Antibody variants against an NADH:ubiquinone oxidoreductase subunit domain

The target was the NADH:ubiquinone oxidoreductase 30kDa subunit domain-containing protein from unclassified Theionarchaea.

Target sequence: MKAEELIEQVKALLGKNLLTYSVGRRNRVFIKVKNGYHLQVVTFFHQLEGHLSVISSVDLGEELELVYHFEISPLQVGLKTSAPKTSPRIETISDIYPSAAWYEREAMEMMGFNIVNHPDPRHLFLPDEYTECPLRRY

Starting antibody Fv, numbered sequentially along each chain: VH: QITLKESGPTLVKPTQTLTLTCTFSGFSESLSKMWVSWIRQPPGKALEWLALIFTENKKVNNPSLKSRLTVTKDTSKNQVVLTMTNMDPVDTATYYCARVDGVLNLAYWGQGTLVTVSS VL: DIQMTQSPSSLSTSVGDRVTITCRASQGILFNLAWYQQKPGKAPKLLIYEATTLQSGVASRFSGSGSGTDFTFTISSLQPEDVATYFCQQNRQLQLTFGQGTKLEIK

Here is the predicted structure of the unmutated complex.
Amino acid sequence: MKAEELIEQVKALLGKNLLTYSVGRRNRVFIKVKNGYHLQVVTFFHQLEGHLSVISSVDLGEELELVYHFEISPLQVGLKTSAPKTSPRIETISDIYPSAAWYEREAMEMMGFNIVNHPDPRHLFLPDEYTECPLRRY
Amino acid sequence: QITLKESGPTLVKPTQTLTLTCTFSGFSESLSKMWVSWIRQPPGKALEWLALIFTENKKVNNPSLKSRLTVTKDTSKNQVVLTMTNMDPVDTATYYCARVDGVLNLAYWGQGTLVTVSS
Amino acid sequence: DIQMTQSPSSLSTSVGDRVTITCRASQGILFNLAWYQQKPGKAPKLLIYEATTLQSGVASRFSGSGSGTDFTFTISSLQPEDVATYFCQQNRQLQLTFGQGTKLEIK
């Protein structure tokens, strides 16, 4: 699938809730969607037989952002969604990609996301009583 | 003005294959950019979603029917085709096609076609 | 899959009354819910999407509320032309599911 075709399908799916997109070199695509609408895109990517490689997180200052890194051959797709840093709620994708649960726990622990409906929100690295988020900018 | 119209046989015998066609007219964009769903409704009963097609060969089928369903797009004819194998009297229903309009809303529906499966 | 349960299954009330229909999802669906009206022998008509947003051309007496798992559809003042079956539909996932419907009649 070509990058332009993928973007046209996401436009058809989301309309105005597709916020921004870009096409880079070497089949690199970024897509940012309004919070709460990333689940429909993840479901669509799963139907395209996309592989979830990793989830990274970004502190944008006033918002926290998750970037879901998908391989949808030959495309490398970064799906982005964000939430206010003061209420950093983003719905889990683990019902669709079970491997996401581990990356989401890391985001909760290290950046302070609240991953809504997460199946197992325990800490991976820090003691359970530790409340600071060491990768977040303060 | 966008219209959708279902066409195909109204009577099918058990074990036969049903083929229904949804014809699109009055739209300015290519069918290849449209998401289309098939839905059925047995007489007096609830709606049952059958399939959603978004590329010419990529789709989501209702899991309870997935081995029986094939959905394709023919963009040159502005048509989406549903094929359903091994028909049974319980499959008697009105069959609808619908177009997605953002956030998986089914905003545009065809008039529906009643298919009777009679033994 | 996500199951949608409507209540009540049927309702009979008078012109001018307030009508309330509920829909419950088997798991959280945020705001990914639509409401449809279907008159006998006709295709369904989309009334409300994203739980609360009124479709263009739909009368203002129709409204929706709720999020997560519990949703409510309301007709503020029932009119004779509102006799129909009403149903909800979740669209959080590409596997769409519908409520079983609520048949609305006038006494």

All structures and outcomes here came from computed predictions, not from measurements.

Design 1. When we introduced heavy-chain K33D, we saw far looser predicted binding than with the starting design, which remained the incumbent. The CDR-H1 lysine had rested against target E8 and formed a salt bridge with it. The variant could not be placed reliably, but aspartate plausibly turned that attraction into repulsion.

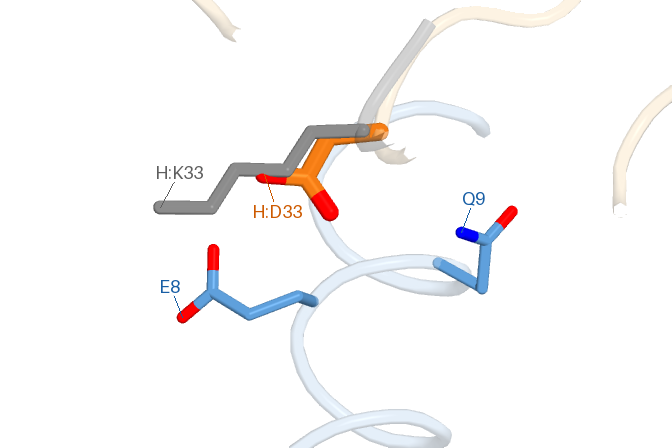
Heavy-chain K33D is shown near target E8 and Q9, with the old side chain gray, the new one orange and target residues blue. Here and below, any dashes link polar atoms that lie close in one sampled model; the text goes by what most predictions agree on, which may be fewer bonds.

Design 2. With light-chain N32D/R92S/L94A in place, the binder was predicted to fall far below the incumbent. Light-chain N32 had only grazed the target, whereas in CDR-L3, R92 had contacted target L39 and paired with E91, and light-chain L94 had covered target T43 and F44. No dependable binding arrangement emerged. Shortening the CDR-L3 side chains probably sacrificed useful contacts, though no single change could be blamed.

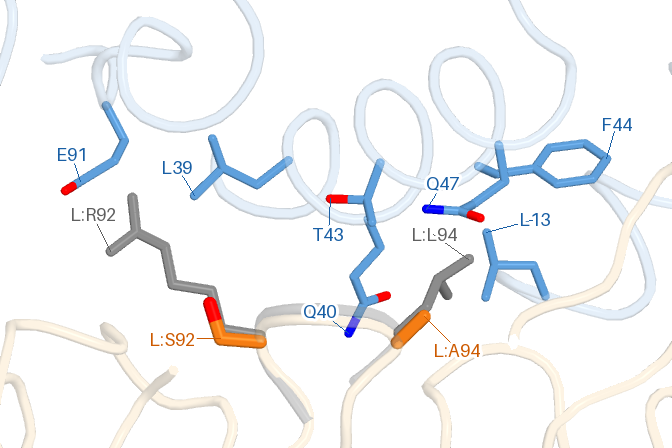
Light-chain R92S/L94A is overlaid on the earlier design's pose, with target L13, L39, Q40, T43, F44, Q47 and E91.

Design 3. The light-chain L94Q variant was expected to bind far less avidly than the incumbent. Its position on the target was uncertain. This lone change suggested that target T43 and F44 favored a hydrophobic neighbor, since burying an amide without hydrogen-bond partners is costly.

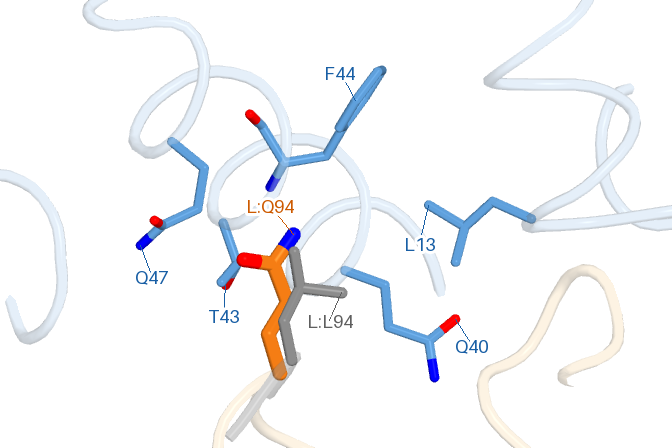
Light-chain L94Q is overlaid on the earlier design's pose, with target L13, Q40, T43, F44 and Q47.

Design 4. The entry for light-chain N32F was a large predicted improvement on the incumbent. In CDR-L1, asparagine had merely brushed target G36, Y37 and Q40; phenylalanine packed against them, presumably filling underused space. Heavy-chain V103 also gained a backbone hydrogen bond to target Q40. This design became the incumbent.

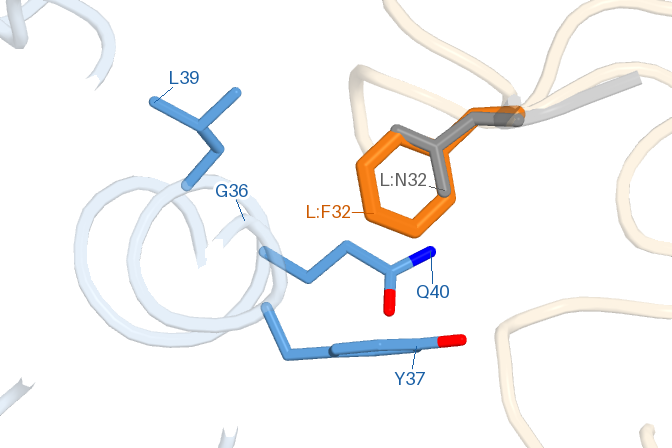
Light-chain N32F is shown with target G36, Y37, L39 and Q40.

Design 5. When we introduced heavy-chain W35T/K58R with light-chain L94Q, modelled binding became far looser. Heavy-chain W35 had hydrogen-bonded to target Q9 and lain against L13 and F44. Heavy-chain K58 had contacted target L48, and light-chain L94 had met target T43 and Q47. The new contacts could not be established. Light-chain L94Q had already been damaging alone, so the cost of the heavy-chain changes remained unknown.

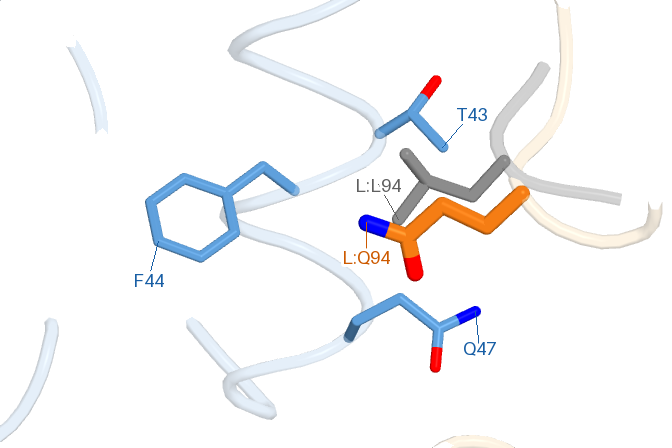
Light-chain L94Q is shown with target T43, F44 and Q47.

Design 6. With light-chain F31L/R92N/Q93T in place, the binder was predicted to underperform the incumbent by a wide margin. Light-chain L31 scarcely reached target Y37, where phenylalanine had packed. Light-chain N92 lost the arginine's salt bridge to target D95 and most of its contact with L39, while light-chain T93 lost an already faint contact. Reduced reach and the missing positive charge were plausible causes, but their effects were not separated.

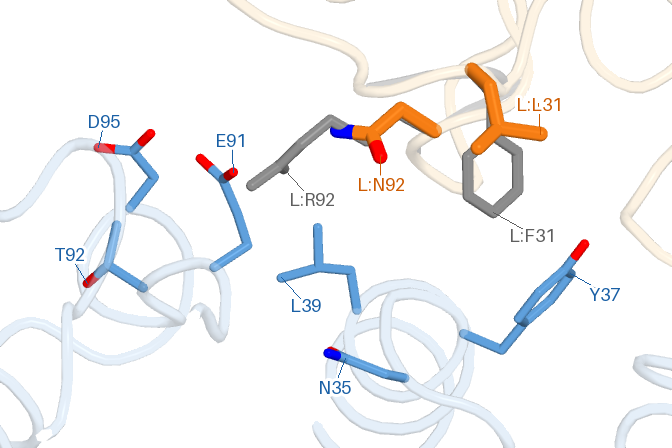
Light-chain F31L/R92N is shown with target N35, Y37, L39, E91, T92 and D95.

Design 7. The light-chain F32W variant was expected to bind less avidly than the incumbent. Tryptophan retained packing against target Y37 and Q40 but not G36, and heavy-chain V103 lost its hydrogen bond to target Q40. The larger ring apparently fitted less well, despite gains elsewhere that included a salt bridge from heavy-chain K33 to target E8.

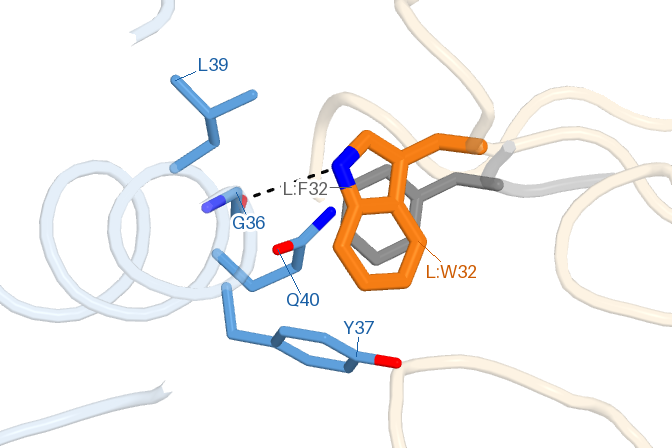
Light-chain F32W is shown with target G36, Y37, L39 and Q40.

Design 8. The entry for light-chain F32Y was a large predicted regression from the incumbent. Tyrosine hydrogen-bonded to the backbone of target G36 and lay against L39 and Q40, but no longer against Y37. Accommodating the hydroxyl may have drawn the ring from a better position: an added hydrogen bond need not repay lost packing.

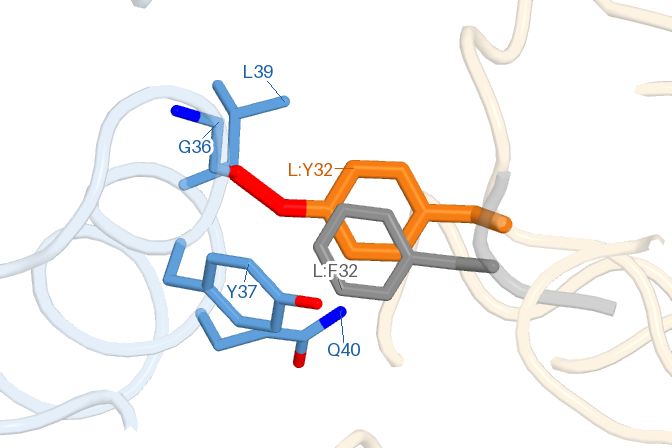
Light-chain F32Y is shown with target G36, Y37, L39 and Q40.

Design 9. When we introduced light-chain F31T, we saw looser predicted binding. The CDR-L1 phenylalanine had leaned on target Y37, whereas threonine found no lasting contact. Light-chain E50 also stopped packing against that tyrosine, and heavy-chain V103 lost its hydrogen bond to target Q40. Like leucine earlier, threonine seemed too short to replace the ring.

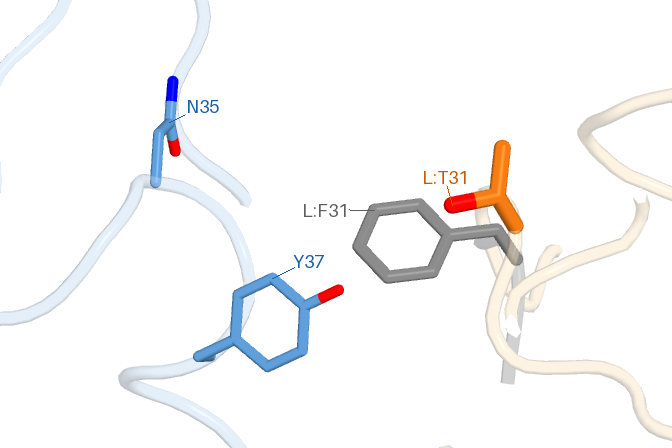
Light-chain F31T is shown with target N35 and Y37.

Design 10. With heavy-chain T55S in place, the binder was predicted to roughly match the incumbent. Removing a methyl group in CDR-H2 gave up packing against target Q9, while light-chain F32 gained contact with target L39. The lost contact was apparently minor or compensated, and the change was not kept.

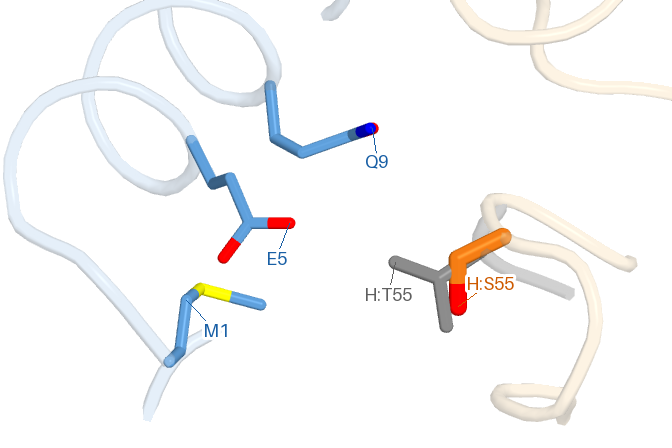
Heavy-chain T55S is shown with target M1, E5 and Q9.

Design 11. The light-chain F32Q variant was expected to bind less avidly than the incumbent. Like the original asparagine, glutamine only skimmed target G36, Y37 and Q40. Light-chain E50 and R92 gained polar contacts with target N17 and E91, respectively, but these apparently could not make up for the ring's broad nonpolar face.

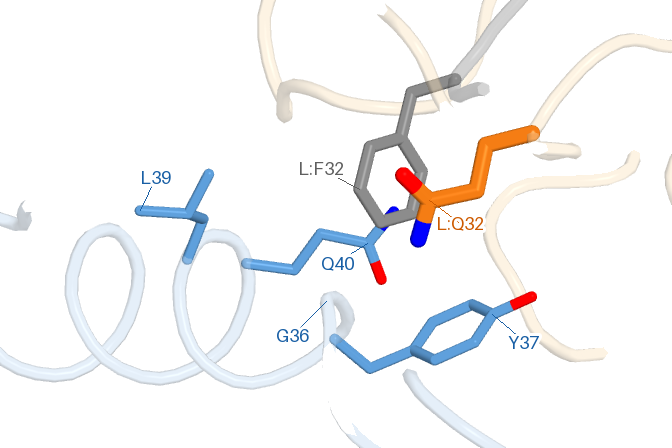
Light-chain F32Q is shown with target G36, Y37, L39 and Q40.

Design 12. The entry for heavy-chain V103S was a predicted improvement on the incumbent. In CDR-H3, serine preserved valine's backbone hydrogen bonds to target L13 and Q40 and its packing against Y37, and added a hydrogen bond to target N17. Light-chain F32 also reached target L39. The small hydroxyl probably helped by finding a partner without displacing existing contacts. This design became the incumbent.

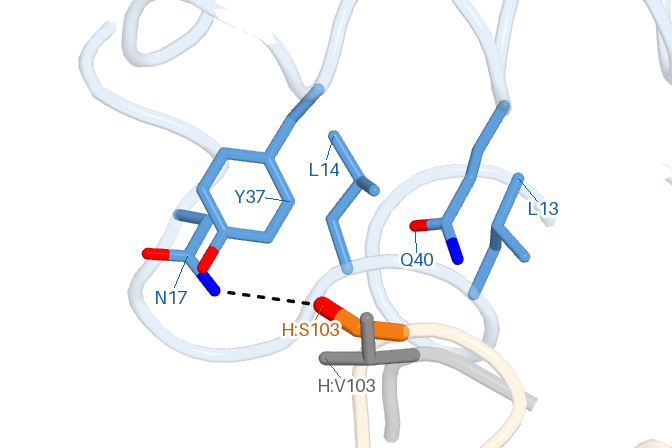
Heavy-chain V103S is shown with target L13, L14, N17, Y37 and Q40.

Design 13. When we introduced heavy-chain L104R, computed binding became far looser. The CDR-H3 arginine kept leucine's contact with target L13 and also reached Q40, but heavy-chain F54 and S103 lost their packing against target Q47 and Y37, respectively. A long, charged side chain beside a hydrophobic residue may have been costly to bury and unsettled the surrounding interface.

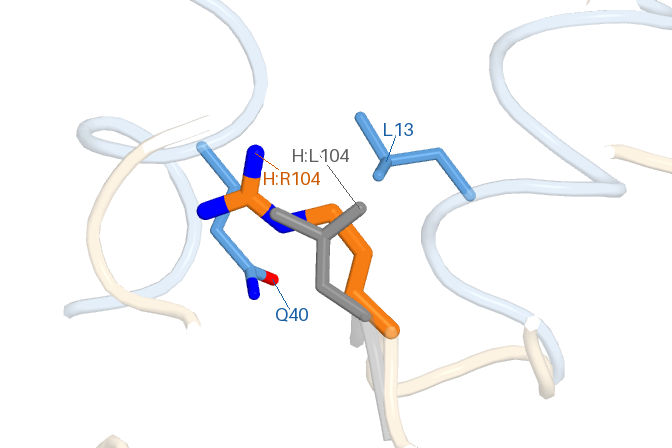
Heavy-chain L104R is shown with target L13 and Q40.

Design 14. With heavy-chain F54G/V60F and light-chain N91W in place, the binder was predicted to outbind the incumbent. In CDR-H2, G54 gave up the ring's packing against target F44, Q47 and L48 but made a backbone hydrogen bond to Q9. Heavy-chain F60 reached target T43 as well as Q47, and light-chain W91 kept the backbone hydrogen bond to target Q40. Heavy-chain T55 now met target F44, and heavy-chain W35 and K58 gained hydrogen bonds to the target backbone, although heavy-chain S103 lost contacts with target Y37 and Q40. CDR-H2 seemed to have repacked, but no change could be credited alone. All three were kept.

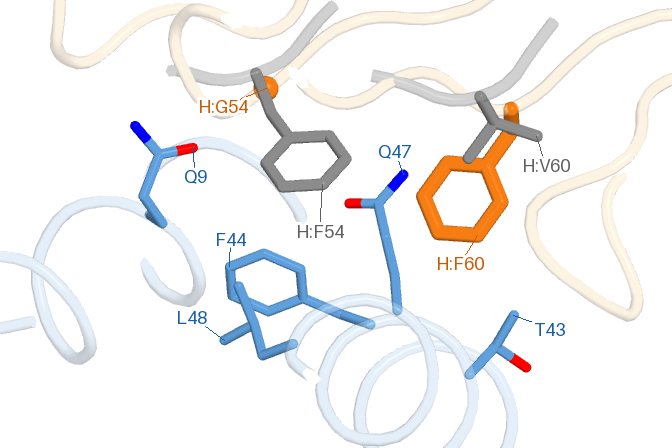
Heavy-chain F54G/V60F is shown with target Q9, T43, F44, Q47 and L48.

Design 14 was the best overall, with predicted binding far better than that of the start. It carried heavy-chain F54G/V60F/V103S and light-chain N32F/N91W.

Final sequence: VH: QITLKESGPTLVKPTQTLTLTCTFSGFSESLSKMWVSWIRQPPGKALEWLALIGTENKKFNNPSLKSRLTVTKDTSKNQVVLTMTNMDPVDTATYYCARVDGSLNLAYWGQGTLVTVSS VL: DIQMTQSPSSLSTSVGDRVTITCRASQGILFFLAWYQQKPGKAPKLLIYEATTLQSGVASRFSGSGSGTDFTFTISSLQPEDVATYFCQQWRQLQLTFGQGTKLEIK

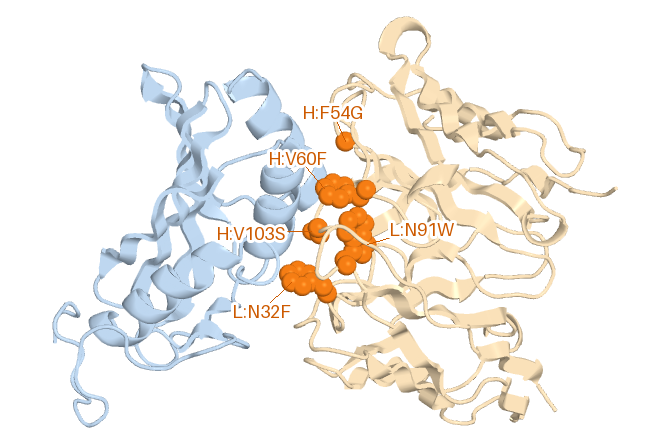
The final complex is shown with the target pale blue, the binder pale orange and side chains differing from the start as orange spheres.

On the light chain, the predictions favored phenylalanine at positions 31 and 32, against target Y37 and its neighbors, and leucine at 94, against target T43 and F44. Arginine at light-chain 92 suited target E91 and D95, although it was never changed alone.

On the heavy chain, they favored lysine at 33 near target E8, a small hydrogen-bonding serine at 103 near target N17, and hydrophobic leucine at 104 against target L13. Heavy-chain W35 spanned target Q9, L13 and F44, but its value, like that of heavy-chain G54/F60 and light-chain W91, was tested only in combination.

The predictions argued against an acid at heavy-chain 33, arginine at heavy-chain 104, glutamine at light-chain 94 and a smaller side chain at light-chain 31. Light-chain 32 was especially selective: amides, a larger ring and even an added hydroxyl all fared worse than phenylalanine.